# Substitutions in a nanobody designed against a VOC domain-containing protein

The target was a VOC domain-containing protein from a Euryarchaeota archaeon.

Target sequence: MAAPLGRLGYLYVGTADFKRDLEYYTQVLGATVLWNYNEFGANVAGLRLSEGPQYLLADHRPAPSCLPLFEVKDLKAAAKDLRARGWKPEGRSVEIPPGPCYVFKDPSGNPLGIFENARPGLVAEAFGGVRRRGKKR

Starting nanobody sequence: QVQLAESGGGLVQPGGSLRLSCSASGGTDNFFYRGWYRQAPGKQRELVASIRLLFEEKTNYADSVKGRFTISRDNVEKRVYLEMNNLKPEDTAVYYCNAAFFGSSYWGQGTQVTVSS

A model of the two together, with the target as the first chain:
């Protein structure tokens, strides 16, 4: 009865031209840039378009693509439960800014992901400005 | 706590080969970035080779080592390697491995590579 998936936290959207498309989202669609990340050869912007999930505009994702990401409390436990129900991921987990993630496809081939929010304060603090007390890197 | 350990450094003649290894412990298995850097006496630390694991694996090499060095990883043993071929005196340096998550990175203690006659 209880679903293993939590909230729809992000839509991970691929771009072929990060600067051009970021301008489109902000200037044409009125999106707010919540944070921006540009290290290790990857550009990712967290965008607020509406009251829904945050968009992650990224140049390290295929373009076009849109990957909905659902939060789970414990990725290993959720994956175990889902496998028992007939779920199969597309390979090993990968890291995304909030934490570890599995990607999979539904039977029609639509991509989805589940992620554990293992670094909630880090993403907000590093990218969005929310302070974390007493922690140093 | 994450700890990185390099091995495989040493003394080698010009034209020779070495393989560096880096292991990681005390953290997640899923670093999105693994890199090799080097620092020669009197110079700044520079990137040699890296693997980025953001959905797809992407490798990157410094121009000075392209075609001679190869970075690779072994998911089973959770190691990252740097295969160094056709070594030159200019490759003499302390080599450091690096691993990163978003917002954090970690460094090993370094291993000396010396290329001389």
């Amino acid at each position: 009865m209880a679903a293993p998936l939590g909230r729809l936290g992000y839509l991970y959207v691929g771009t072929a031209d990060f600067k051009r498309d970021l301008e489109y989202y902000t200037q044409v669609l009125g999106a707010t840039v919540l944070w921006n990340y540009n290290e290790f050869g990857a550009n990712v912007a967290g965008l607020r378009l509406s009251e829904g999930p945050q968009y992650l505009l990224a140049d390290h994702r295929p373009a076009p693509s849109c990957l909905p990401l659902f939060e789970v409390k414990d990725l290993k436990a959720a994956a175990k439960d889902l496998r028992a129900r007939g779920w199969k991921p597309e390979g090993r987990s990968v890291e995304i800014p909030p934490g570890p993630c599995y990607v999979f496809k539904d039977p029609s081939g639509n991509p989805l992901g589940i992620f554990e929010n293992a670094r909630p304060g880090l993403v907000a603090e590093a990218f969005g400005g929310v302070r974390r007390r007493g922690k140093k890197r | 706590q994450v700890q990185l350990a390099e091995s495989g450094g040493g003394l080698v003649q010009p034209g020779g080969s070495l393989r560096l290894s880096c292991s990681a412990s005390g953290g997640t298995d899923n670093f999105f970035y693994r890199g090799w850097y080097r620092q020669a006496p009197g110079k700044q630390r520079e990137l040699v080779a890296s693997i980025r694991l953001l959905f797809e694996e992407k490798t990157n090499y410094a121009d000075s080592v392209k075609g001679r060095f190869t970075i690779s990883r072994d998911n089973v043993e959770k190691r990252v390697y740097l295969e160094m071929n056709n070594l030159k005196p200019e490759d003499t340096a302390v080599y450091y491995c690096n691993a990163a998550f978003f917002g954090s990175s970690y460094w090993g203690q370094g291993t000396q590579v010396t290329v001389s006659s």

All structures and changes in binding came from a computational model's assessment of each interface, and none was measured.

## The CDR2 loop

E56P replaced binder Glu56 (each chain is numbered sequentially), which had no consistent contact with the target. This variant was predicted to leave the nanobody less able to bind, and the starting design remained the parent. The model could not place the variant reliably. Proline restricts the backbone and may have disfavored the loop shape that neighboring residues needed.

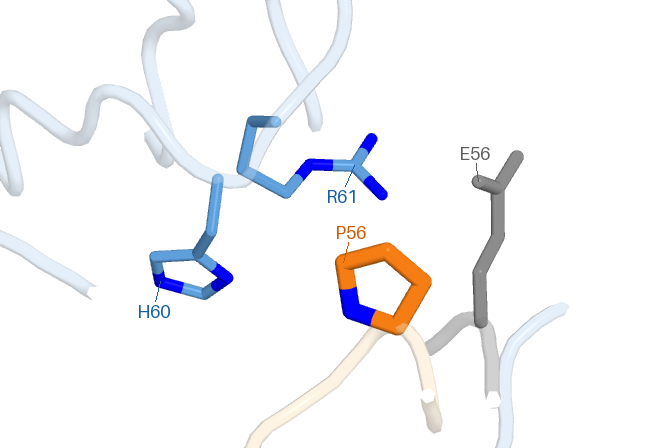
E56P near target His60 and Arg61, with the old side chain in gray, the new one in orange and target residues in blue. The close-ups each come from a single predicted structure, whose polar contacts are dashed; some don't hold up in repeat predictions, and the text doesn't count them.

L53D put a carboxylate in place of binder Leu53, which also lacked a steady partner. Under this substitution, the modelled interface became stronger, and the variant became the parent. Asp53 made no consistent contact in this model, but the binder shifted. Its Phe32 met target Ala42 and its Ser105 met target Phe40, while its Arg52 lost a hydrogen bond to the Phe40 backbone and its Phe55 left target Leu67. The benefit may therefore have been indirect.

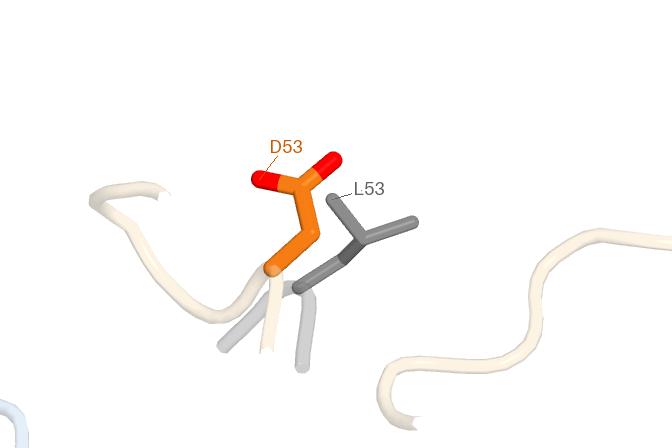
L53D, with no target residue near enough to be drawn.

F55L shortened binder Phe55, whose ring lay among target Tyr12, His60, Arg61, Val94, Ile96 and Val103. The substitution appeared detrimental to predicted binding and was dropped. Leu55 reached target Leu67 but lost His60, Val94 and Val103. Other contacts rearranged, including a new salt bridge from binder Glu56 to target Arg61, but these apparently could not compensate for poorer filling of a largely hydrophobic pocket.

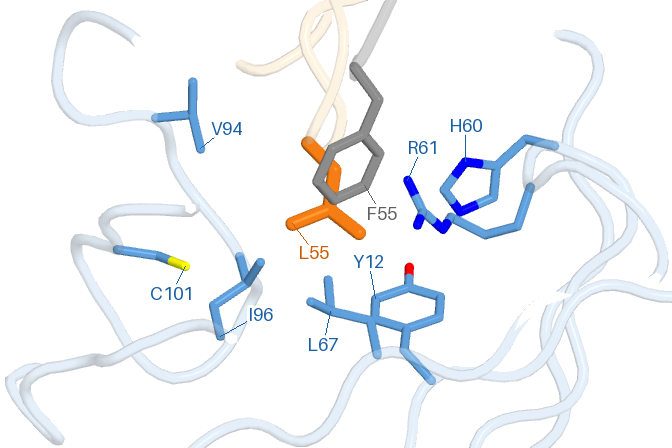
F55L among target Tyr12, His60, Arg61, Leu67, Val94, Ile96 and Cys101.

## CDR3 and the adjoining CDR1

F101I altered binder Phe101 in CDR3, which only grazed target Tyr37. The prediction was a better binder, and the substitution joined L53D in the parent. Ile101 rested against target Glu95, suggesting that an aliphatic side chain fitted beside this target strand more readily than the bulky ring.

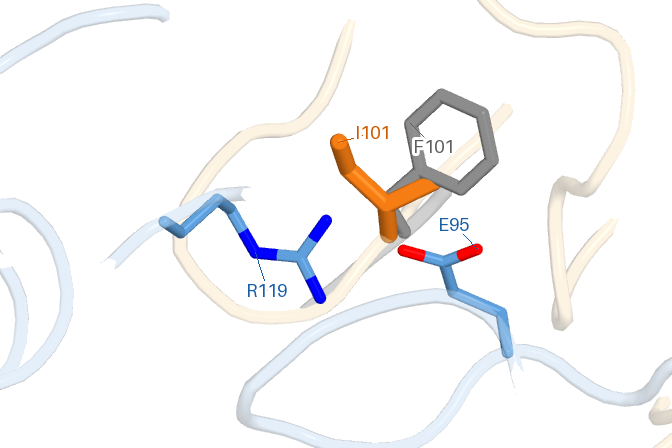
F101I beside target Glu95 and Arg119.

F102H replaced binder Phe102, which sat against target Tyr37, Ala42, Val44, Ile96 and Pro97. Our model suggested that it severely hindered recognition of the target, and the parent was retained. No dependable arrangement of the complex emerged. The smaller, more polar imidazole was probably a poor match for this nonpolar patch.

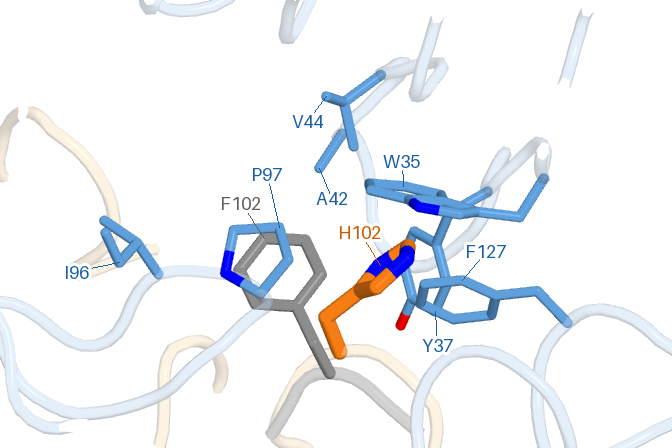
F102H laid onto the parent's pose, with target residues including Tyr37, Ala42, Val44, Ile96 and Pro97.

Y33M/F102S changed both binder Tyr33, a CDR1 residue touching target Phe40, and binder Phe102 in its nonpolar patch. The variant was expected to leave the nanobody far less able to bind and was discarded. Its position on the target was uncertain. Loss of the Phe102 ring was a plausible cause, given the histidine result, but the effects of the two substitutions could not be separated.

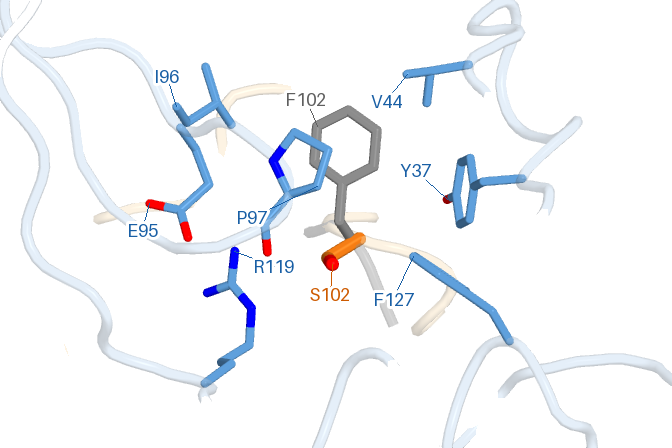
F102S from the double variant laid onto the parent's pose, with target residues including Tyr37, Val44, Ile96 and Pro97.

S105Q lengthened binder Ser105, which lay against target Phe40. Under this substitution, the computed interface became neither stronger nor weaker, so serine stayed. Gln105 kept the Phe40 contact, and binder Asn30 gained a hydrogen bond to target Ser93. Either polar side chain seemed adequate at this CDR3 position.

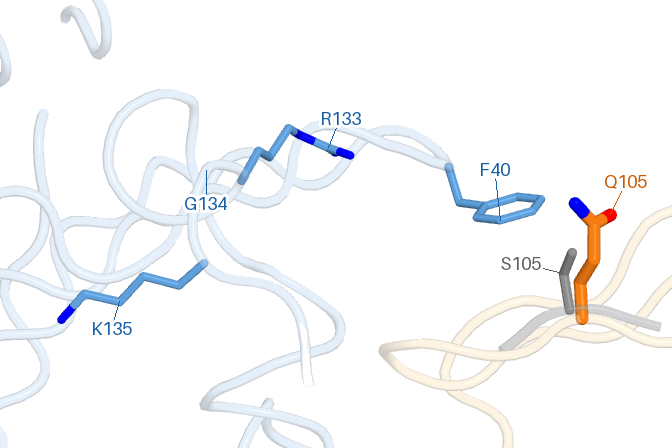
S105Q with target Phe40, Arg133, Gly134 and Lys135.

S104W introduced a large indole at binder Ser104, which had no regular contact with the target. It appeared inconsequential for predicted binding and was not carried forward. Trp104 did reach target Leu122, Arg133 and Gly134. The last two lie in the highly charged C-terminal tail, which may be too mobile to reward added packing.

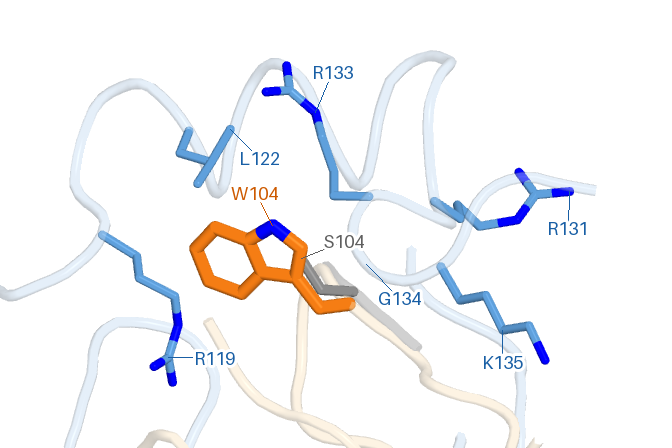
S104W with target Arg119, Leu122, Arg131, Arg133, Gly134 and Lys135.

## Positions facing target Arg92, Tyr37 and Phe40

D53E extended binder Asp53, which in the current parent formed a salt bridge with target Arg92. The model indicated no appreciable change in binding, and aspartate was kept. Glu53 formed the same bridge, the flexible side chains presumably absorbing the extra methylene group.

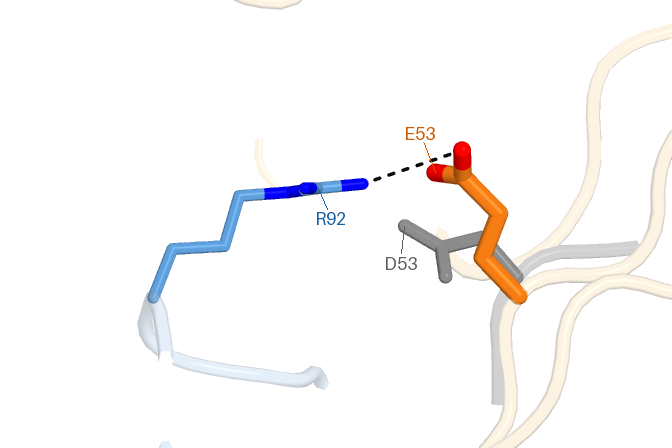
D53E beside target Arg92.

F102Q placed an amide where binder Phe102 contacted target Tyr37, Ala42, Val44, Ile96 and Pro97. Our model suggested that this greatly impaired recognition, and the parent stood. The binder moved, leaving Gln102 against target Leu122 and Ala126. Binder Phe32 exchanged target Tyr37, Phe40 and Ala42 for Glu95. The phenyl ring at position 102 thus seemed to anchor an orientation on which CDR1 also depended.

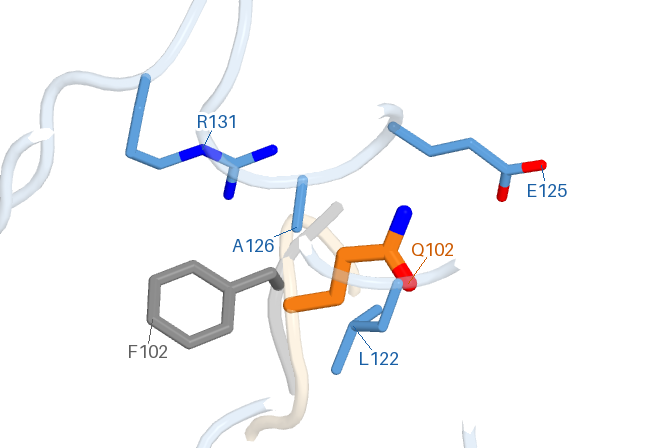
F102Q with the parent laid onto the variant's pose, showing target Leu122, Glu125, Ala126 and Arg131.

D53S removed the charge that paired binder Asp53 with target Arg92. The variant was predicted to leave the nanobody about as able to bind as before, and it was not adopted. Ser53 had no steady partner, so the salt bridge appeared dispensable. Because aspartate, glutamate and serine performed alike, the earlier gain from L53D probably owed more to exchanging leucine for a polar residue than to charge pairing.

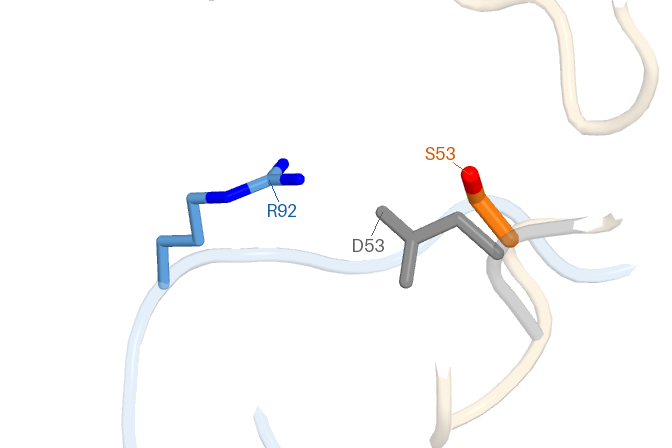
D53S beside target Arg92.

Y33H exchanged the phenol of binder Tyr33, which leaned on target Phe40, for an imidazole. Under this substitution, the modelled interface was about equally strong, and tyrosine remained. His33 still touched Phe40, and binder Arg52 gained contact with target His60. A smaller aromatic ring seemed sufficient here, unlike at binder position 102.

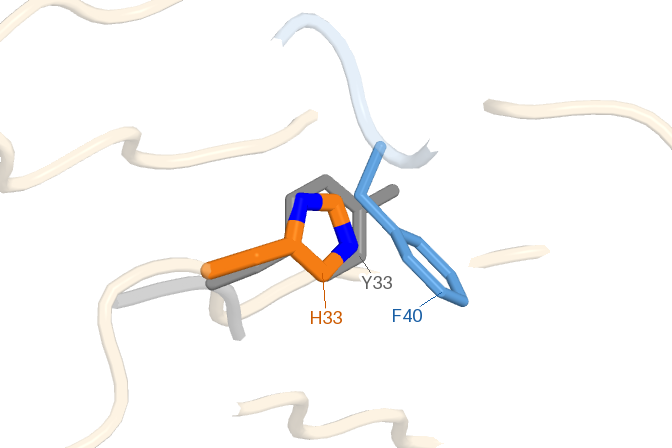
Y33H beside target Phe40.

Y33P replaced the same binder tyrosine, next to target Phe40, with proline. The substitution appeared highly detrimental to predicted binding and was rejected. The model found no reliable placement for the variant. Proline lacks both an aromatic ring and a backbone amide hydrogen, so it may have disturbed the base of CDR1 as well as the packing on Phe40.

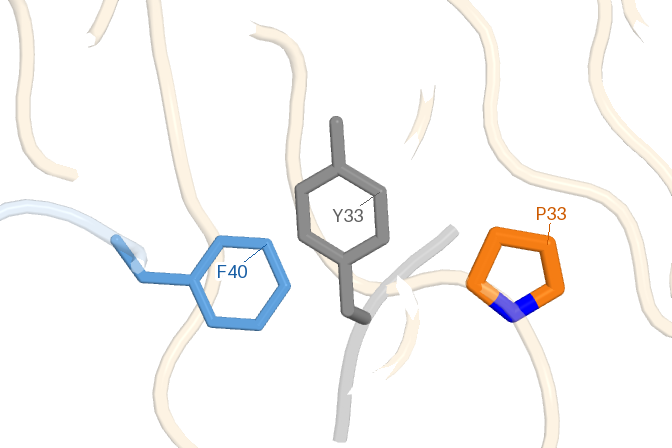
Y33P beside target Phe40.

## The surface around target Tyr37 and Glu95

N98L/G103F altered two binder CDR3 residues: Asn98, which brushed target Phe40, and Gly103, which made only glancing contact with target Tyr37, Ala126 and Phe127. The computed result was a better binder, and both substitutions entered the parent. Leu98 settled against target Phe40, and Phe103 against target Trp35, Tyr37 and Leu122, while binder Leu54 reached target Ala42. Fuller coverage of hydrophobic surface was the likely reason, although neither substitution was tested alone.

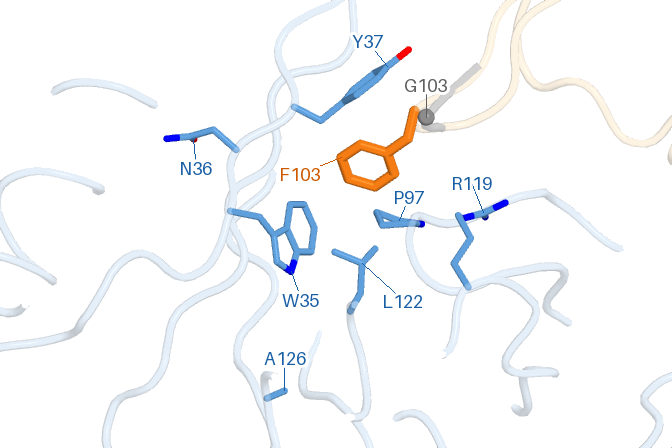
G103F from the double variant, with target residues including Trp35, Tyr37, Pro97 and Leu122.

N30H/F102L changed binder Asn30 in CDR1, which touched target Glu95, and binder Phe102, which now contacted target Tyr37, Val44, Glu95, Ile96 and Pro97. Our model suggested that the pair strongly hindered recognition, and neither was kept. His30 stayed on Glu95, but the binder shifted and Leu102 touched only target Pro97 and Leu122. Binder Phe32 again lost target Tyr37, Phe40 and Ala42. The resemblance to F102Q suggested that hydrophobicity alone could not replace the ring, though a contribution from N30H could not be excluded.

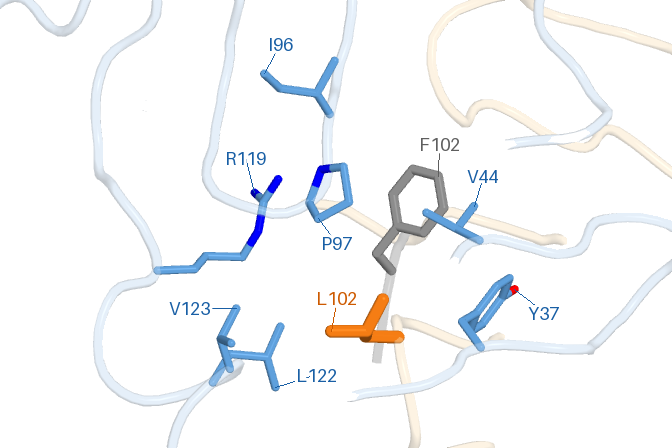
F102L from the double variant, with target residues including Tyr37, Val44, Ile96, Pro97 and Leu122.

I101K introduced a positive charge at binder Ile101, which rested on target Glu95. The variant was expected to leave the nanobody just about as able to bind, so isoleucine was retained. Lys101 lay against Glu95 without forming a salt bridge. Binder Phe32 also reached Glu95, and the backbone of binder Phe102 gained hydrogen bonds to target Glu95 and Arg119, with no evident benefit. The aliphatic stem of lysine may simply have stood in for isoleucine.

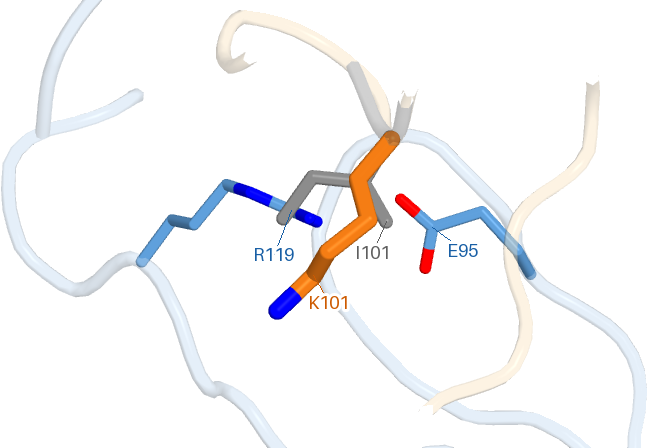
I101K beside target Glu95 and Arg119.

## The interface as a whole

The best design carried L53D/N98L/F101I/G103F. It was predicted to bind far better than the starting nanobody, and its interface was modelled with confidence.

Final nanobody sequence: QVQLAESGGGLVQPGGSLRLSCSASGGTDNFFYRGWYRQAPGKQRELVASIRDLFEEKTNYADSVKGRFTISRDNVEKRVYLEMNNLKPEDTAVYYCLAAIFFSSYWGQGTQVTVSS

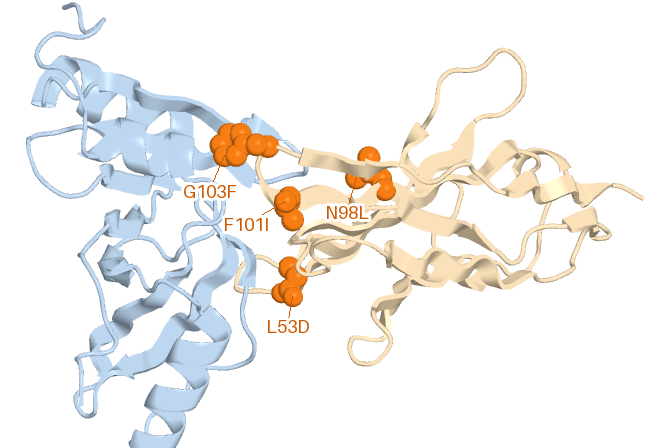
The final complex, with the target in pale blue, the binder in pale orange and the side chains that differ from the start as orange spheres.

The predictions favored an interface built on two binder phenylalanines. Phe102 covered the patch formed by target Tyr37, Val44, Ile96 and Pro97, and every variant that replaced it fared far worse. Phe55 filled the pocket lined by target Tyr12, His60, Arg61, Val94, Ile96 and Val103, where leucine was a poorer fit.

Around these anchors, the model preferred hydrophobic coverage of target Phe40, Trp35, Tyr37 and Leu122, extended jointly by binder Leu98 and Phe103. Binder Phe32 also lay across target Tyr37 and Phe40, though it was never varied. Binder position 33 accepted either a tyrosine or a histidine ring, position 101 suited the aliphatic carbons of isoleucine or lysine, and position 53 suited a polar residue, charged or not.

The predictions argued against proline at binder positions 33 and 56, and against smaller or more polar replacements for the anchors. Extra hydrogen bonds, a salt bridge to target Arg92 and contacts with the target's tail brought no clear computed gain, whereas well-fitted nonpolar side chains on the target's hydrophobic patches appeared to matter most.